Interviewer: A histidine sits among aromatic and oily side chains in this site, on an EthD domain-containing protein from Sporothrix.

The target: MPLPLQGPAPSGAGKYVKITMFIKKLPDVSQEYFSAYWANNHVAPALRSKTFREKVRRYNQQHITAENRKQAATFGLPVLDYDGVAEFWVDSLDDWISVATDPDLAAAADGDDKNFMVQPVHVMVSFDHLVLGGDEWKPHDEVDSRL

The starting 70-residue minibinder: MKKLLKKLEEAFKKGDLDEVEEVLEEMKDNGFDRMTEVLDELEDILGLTAEELSEDVKKIIARVFPSNIV

Predicted structure:
Amino acid sequence: MPLPLQGPAPSGAGKYVKITMFIKKLPDVSQEYFSAYWANNHVAPALRSKTFREKVRRYNQQHITAENRKQAATFGLPVLDYDGVAEFWVDSLDDWISVATDPDLAAAADGDDKNFMVQPVHVMVSFDHLVLGGDEWKPHDEVDSRL
Amino acid sequence: MKKLLKKLEEAFKKGDLDEVEEVLEEMKDNGFDRMTEVLDELEDILGLTAEELSEDVKKIIARVFPSNIV
Repeated sequence: MPLPLQGPAPSGAGKYVKITMFIKKLPDVSQEYFSAYWANNHVAPALRSKTFREKVRRYNQQHITAENRKQAATFGLPVLDYDGVAEFWVDSLDDWISVATDPDLAAAADGDDKNFMVQPVHVMVSFDHLVLGGDEWKPHDEVDSRL
Repeated sequence: MKKLLKKLEEAFKKGDLDEVEEVLEEMKDNGFDRMTEVLDELEDILGLTAEELSEDVKKIIARVFPSNIV
């Protein structure tokens, strides 16, 4: 017999749509180069794009270093073999599609992946269900670009 | 490849945007993986610059070659 449920399944209604992309660095670049390029160079067309700024509510990068993989290995569980995870929050999937297919952004970002990462990316679409942590969570470091 | 470019030119002459998209997808499958490469070939075969392309055509190209922002 299944145990009794303590509440309903979470719903995505009224929540941001979250796009998550898993990426691997080019084999011929260092981890430091990959992270620096991704954080500072790759993002520039997106941050200058009116469509991106209007539609993307939050853009976050998870950087996965060799030290992080070593730390994860101590858990005794399978460790994912990615170098980065991108996260985008948008109001709707249609909004994300309009960003991804915006001609000005596509042209400005054309082929930049070949400078630091391998194709294909792996992607998932989801919504968040916050279990612990408050609305007052803030990054430890401020983003230093006031573009 | 010359056959694909001829098909692309013919689709443009007919104004058949669905066929334009289909030919672009085939070009992608055959090694055109950058928007700028496609735009260069369109300039060569049609005599049009990227700025001279209609918004509908630009949107089709961006659907086939979407942005790589990660």

How do they meet?

Designer: The binder's last residue, Val70, nestles against target Ile23, His42, Phe116 and Met117, its backbone hydrogen-bonding to Trp38, His42 and Tyr59. These structures and outcomes are all computed, and experiments might disagree.

Interviewer: The first trial puts valine in place of Arg34, glycine in place of Arg63, leucine in place of Phe65 and methionine in place of Ile69. Gain, loss or wash?

Designer: A predicted loss. No reliable binding arrangement emerges. Ile69 originally touches target Ala46, Phe88, Leu105 and Ala109, so disturbing it could matter, but no replacement is isolated.

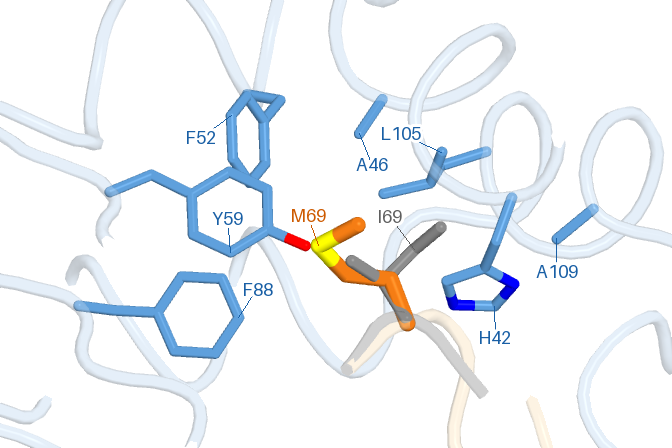
Methionine in place of Ile69 near target Phe88 and Leu105, with the old side chain gray, the new orange and target residues blue. The close-ups each come from a single predicted structure, whose polar contacts are dashed; only those that persist from model to model count as bonds in the text.

Interviewer: My budget covers only improvements. Does tyrosine in place of Arg63, with methionine in place of Phe65, qualify?

Designer: No, predicted binding is flat. The originals only graze target Thr101 and Ala106, and neither newcomer holds a contact, suggesting peripheral positions.

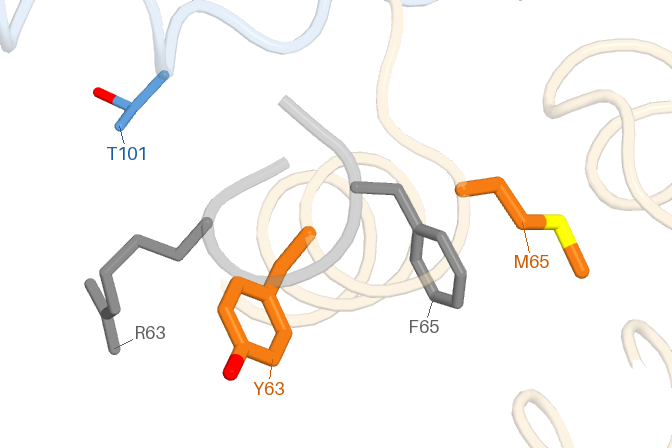
Tyrosine in place of Arg63 and methionine in place of Phe65, with target Thr101.

Interviewer: Would serine in place of Arg34 bind better or worse?

Designer: Better, in the prediction, and it is kept. This loop arginine lies against target Gly111 and Lys114, putting positive charges together. Serine just brushes target Asp110, so removing repulsion probably helps.

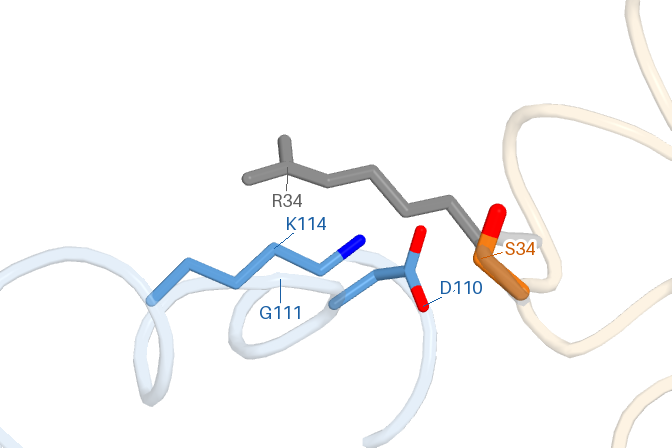
Serine in place of Arg34, with target Asp110, Gly111 and Lys114.

Interviewer: Quick check on methionine in place of Glu55?

Designer: A large predicted gain, carried forward. Glutamate, in the fourth helix, has no lasting contact, whereas methionine rests on target Asp94 and Ile97. An uncharged, oily chain plausibly suits that acid and hydrophobic neighbor better. The binder also shifts, bringing its Leu39 onto target Pro103.

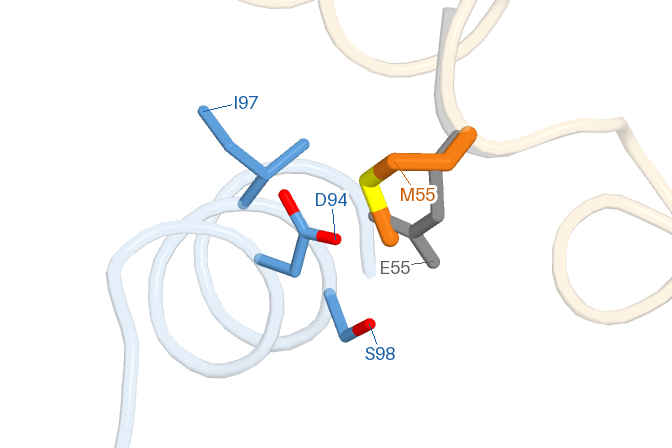
Methionine in place of Glu55 near target Asp94 and Ile97, with the old binder overlaid on the new pose.

Interviewer: Do glutamate in place of Ser34, tryptophan in place of Ile61, serine in place of Asn68 and tyrosine in place of Val70 earn funding?

Designer: No, predicted binding falls sharply. Position 34 loses the hydrogen bond serine now makes to target Asp110. Tyrosine keeps the backbone bonds but leaves target Ile23 and Phe116, while binder Ile69 loses target Phe88. The ring may crowd the pocket, though blame cannot be apportioned.

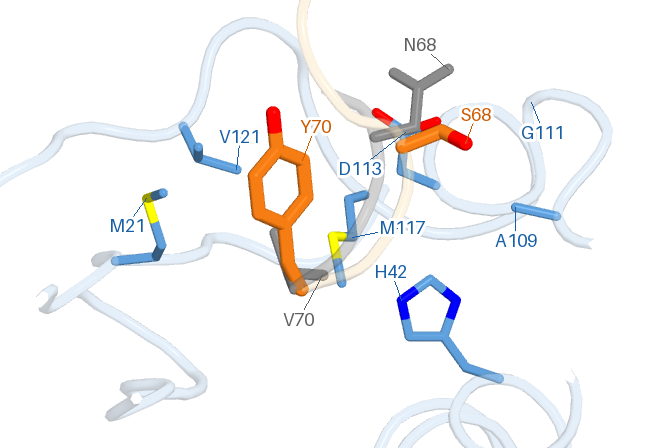
Tyrosine in place of Val70 and serine in place of Asn68, with target Met21, His42 and Gly111.

Interviewer: Should I order arginine in place of Lys58 over the best design so far?

Designer: Their predicted binding is about the same, so it isn't adopted. Lysine skims the target, while arginine hydrogen-bonds to target Thr101 and the backbone of Ser98. Such bonds may merely replace bonds to water.

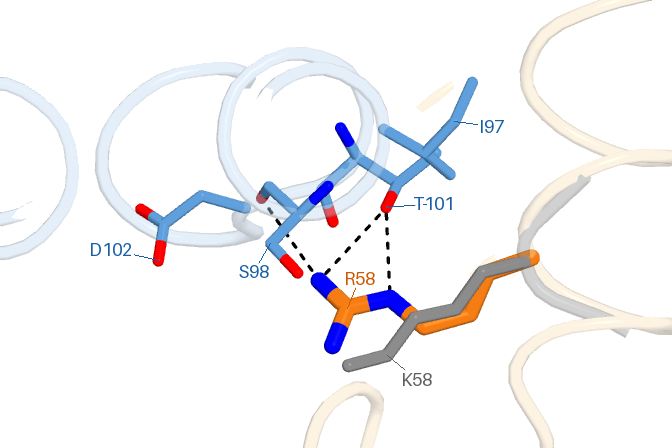
Arginine in place of Lys58, with target Ser98 and Thr101.

Interviewer: Gain or loss for isoleucine in place of Val70?

Designer: A predicted loss. The backbone bonds survive, but the side chain trades target His42 and Phe116 for Val121. Valine apparently fits better, despite being only one carbon smaller.

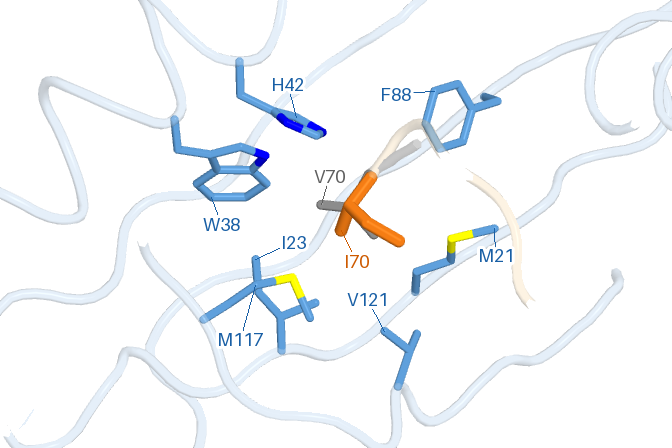
Isoleucine in place of Val70, with target Ile23, His42 and Val121.

Interviewer: Do glutamate in place of Lys59, serine in place of Ile61, phenylalanine in place of Asn68 and valine in place of Ile69 make the cut?

Designer: No, modelled binding is far weaker. Position 59 loses its salt bridge to target Asp94, and position 61 its contact with target Thr101. The binder shifts, and phenylalanine's new contacts with target Met21 and Trp96 seemingly cannot compensate.

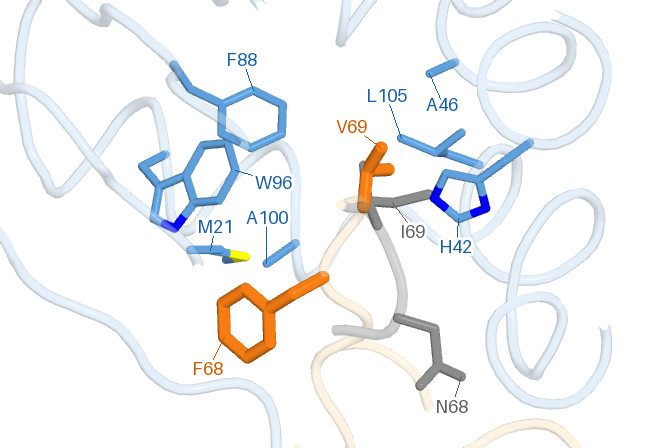
Valine in place of Ile69 and phenylalanine in place of Asn68, with target Met21, Phe88 and Trp96.

Interviewer: Better or worse with alanine in place of Lys14 and valine in place of Ala62?

Designer: Better, as modelled, and both stay. Position 14 has no steady target contact. Valine settles onto target Ile97, which alanine scarcely reaches, and binder Ile69 gains target Trp96. That hydrophobic packing is the likelier cause, though not isolated.

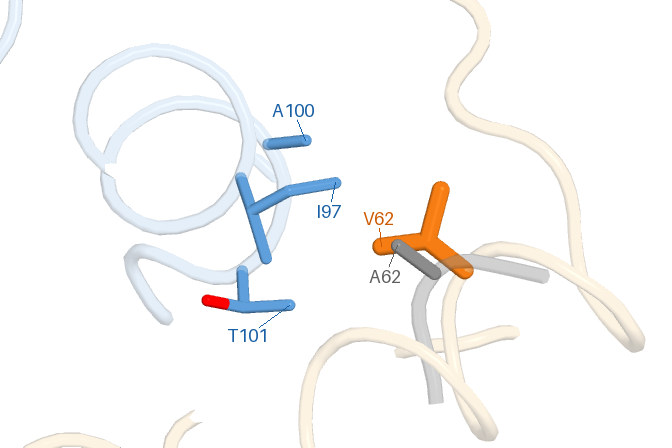
Valine in place of Ala62, with target Ile97 and Thr101.

Interviewer: Gain, loss or wash for serine in place of Met1, methionine in place of Phe12, alanine in place of Thr36 and arginine in place of Lys58?

Designer: A predicted gain, and all are retained. The first two lie off the interface. In the third helix, alanine exchanges threonine's hydrogen bonds for packing against target Ala106 and Asp110. Arginine bonds to target Thr101, but was neutral alone, so the cause remains uncertain.

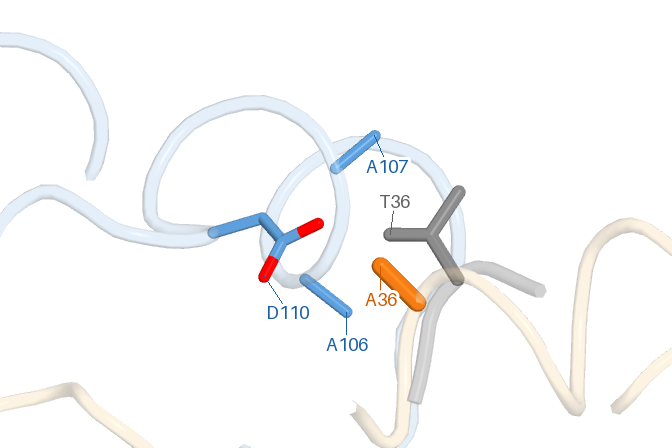
Alanine in place of Thr36, with target Ala106, Ala107 and Asp110.

Interviewer: Would my budget cover aspartate in place of Ala36, isoleucine in place of Leu39, arginine in place of Lys59 and glutamine in place of Asn68?

Designer: No, expected binding drops steeply. Aspartate brings negative charge beside target Asp110, a plausible penalty. Arginine keeps the salt bridge but leaves target Ile97, and glutamine loses asparagine's hydrogen bond to target Gln119. Any could contribute.

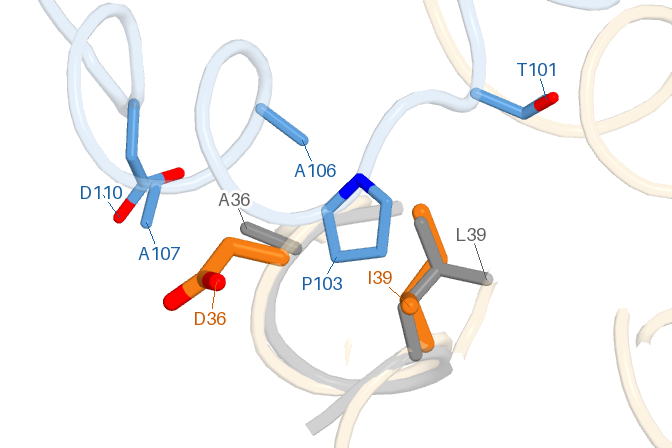
Aspartate in place of Ala36 and isoleucine in place of Leu39, with target Thr101 and Asp110.

Interviewer: Should I order leucine in place of Met35, lysine in place of Asp40, alanine in place of Glu41 and isoleucine in place of Leu42?

Designer: Yes, predicted binding improves, making this the best design so far. The contacts hardly explain it. Leucine gives up methionine's packing on target Ala100 and Thr101, and the others make no lasting contact, although binder Ala50 gains target Thr101.

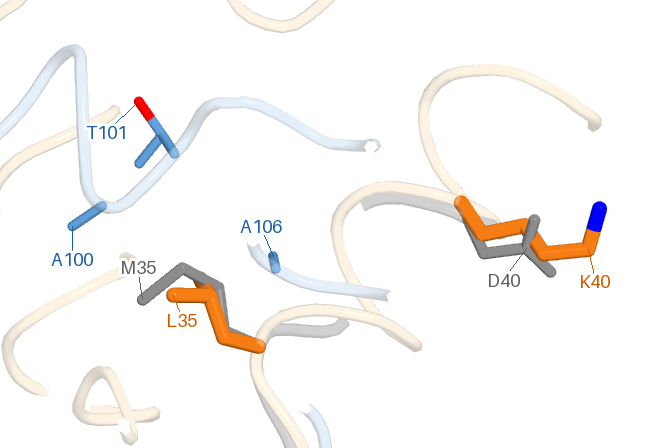
Leucine in place of Met35 and lysine in place of Asp40, with target Ala100, Thr101 and Ala106.

Interviewer: Quick check on alanine in place of Leu35, phenylalanine in place of Leu39, tyrosine in place of Met55 and alanine in place of Val62?

Designer: A large predicted loss. Tyrosine adds a hydrogen bond to target Asp94, but binder Lys59 loses its salt bridge there, and position 62 lets go of target Ile97. Disrupting that patch may be the cost.

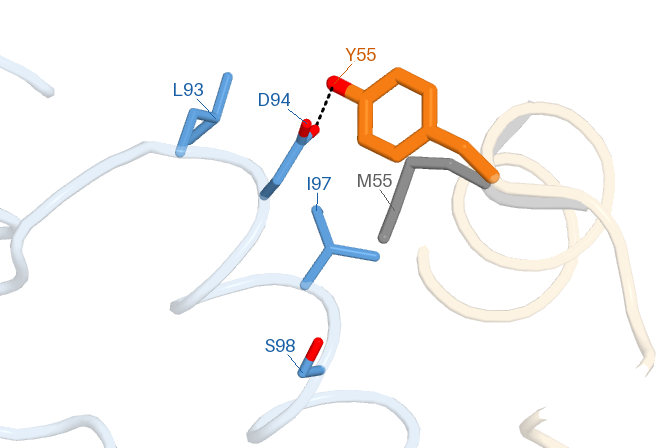
Tyrosine in place of Met55, with target Asp94 and Ile97.

Interviewer: Does arginine in place of Val70 qualify for funding?

Designer: No, computed binding is flat, so valine stays. Arginine keeps the backbone bonds and leaves target Ile23 and Phe116, but forms a salt bridge with target Asp113. That may offset the lost packing, so size alone doesn't govern this position.

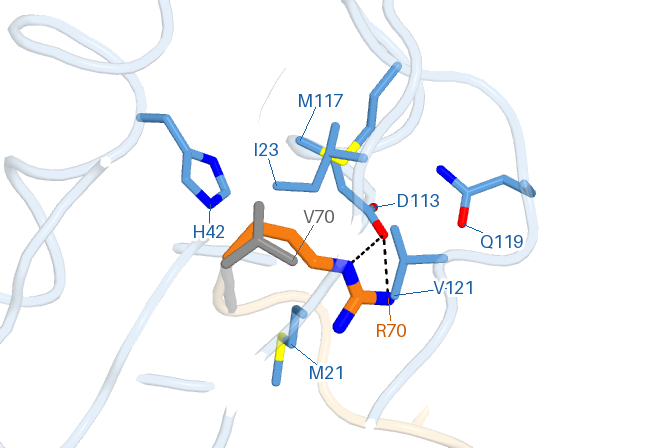
Arginine in place of Val70, with target Ile23, His42 and Asp113.

Interviewer: Better or worse with arginine in place of Ala36 and threonine in place of Leu39?

Designer: Far worse, by prediction, despite arginine's salt bridge to target Asp110. Position 36 leaves target Ala106, and threonine loses leucine's contact with target Thr101. Either lost contact might outweigh the charge pairing.

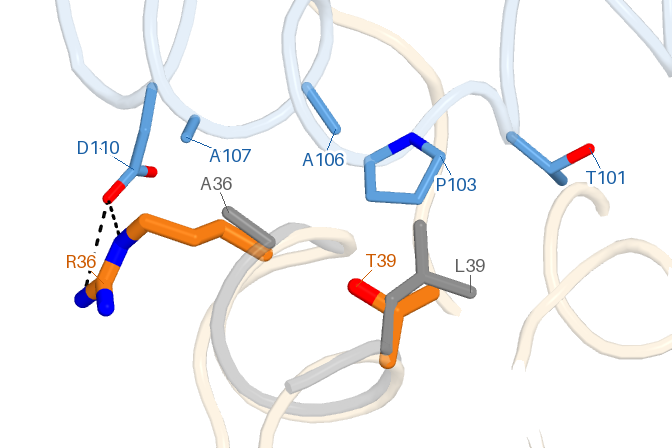
Arginine in place of Ala36 and threonine in place of Leu39, with target Thr101, Ala106 and Asp110.

Interviewer: Gain or loss for alanine in place of Leu39 and proline in place of Ala50?

Designer: A large predicted loss. Proline preserves the loop's contacts with target Thr101 and Pro103, while position 39 again loses Thr101. That points toward leucine mattering, though proline could also strain the loop.

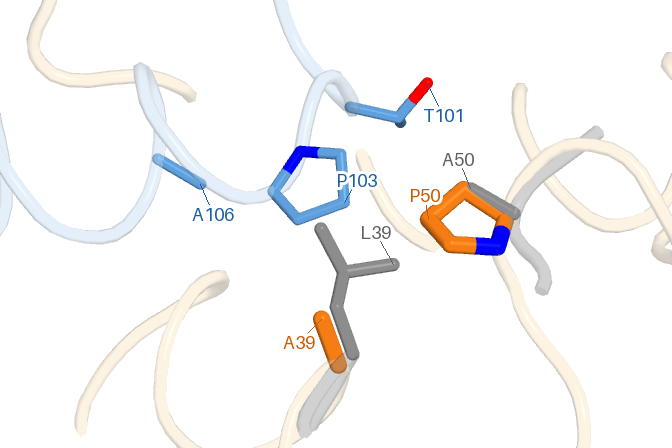
Proline in place of Ala50 and alanine in place of Leu39, with target Thr101 and Pro103.

Interviewer: Which design comes out best overall?

Designer: The twelfth trial's, predicted to bind far better than the start, with a confidently modelled interface.

Its sequence: SKKLLKKLEEAMKAGDLDEVEEVLEEMKDNGFDSLAEVLKAIEDILGLTAEELSMDVRKIIVRVFPSNIV

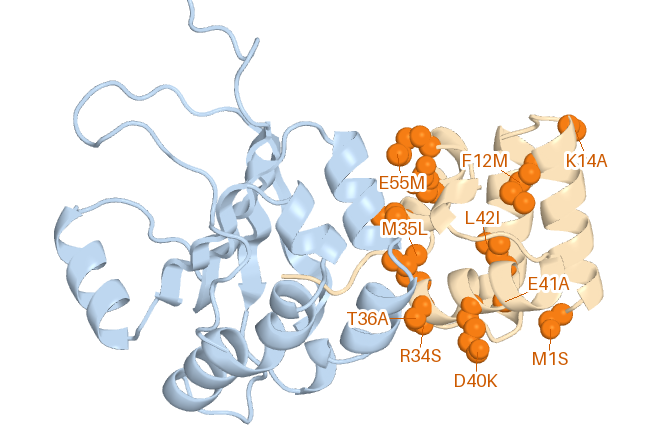
The final complex, with the target pale blue, the binder pale orange and side chains differing from the start as orange spheres.

Interviewer: What does this target want from a binder?

Designer: The predictions favor a tail whose backbone bonds to target Trp38, His42 and Tyr59, with compact Val70 in the pocket and hydrophobic Ile69 against target Phe88, Trp96 and Leu105. They favor oily Met55 and Val62 on target Ile97, with positive Lys59 paired to target Asp94. Near target Asp110, they prefer small Ser34 and Ala36. Binder Leu39, Ala50 and Arg58 cover target Thr101, and every variant replacing that leucine fares much worse, though always alongside other replacements.

They argue against placing like charges together, using isoleucine or perhaps tyrosine at position 70, and assuming that an extra hydrogen bond or salt bridge will improve binding.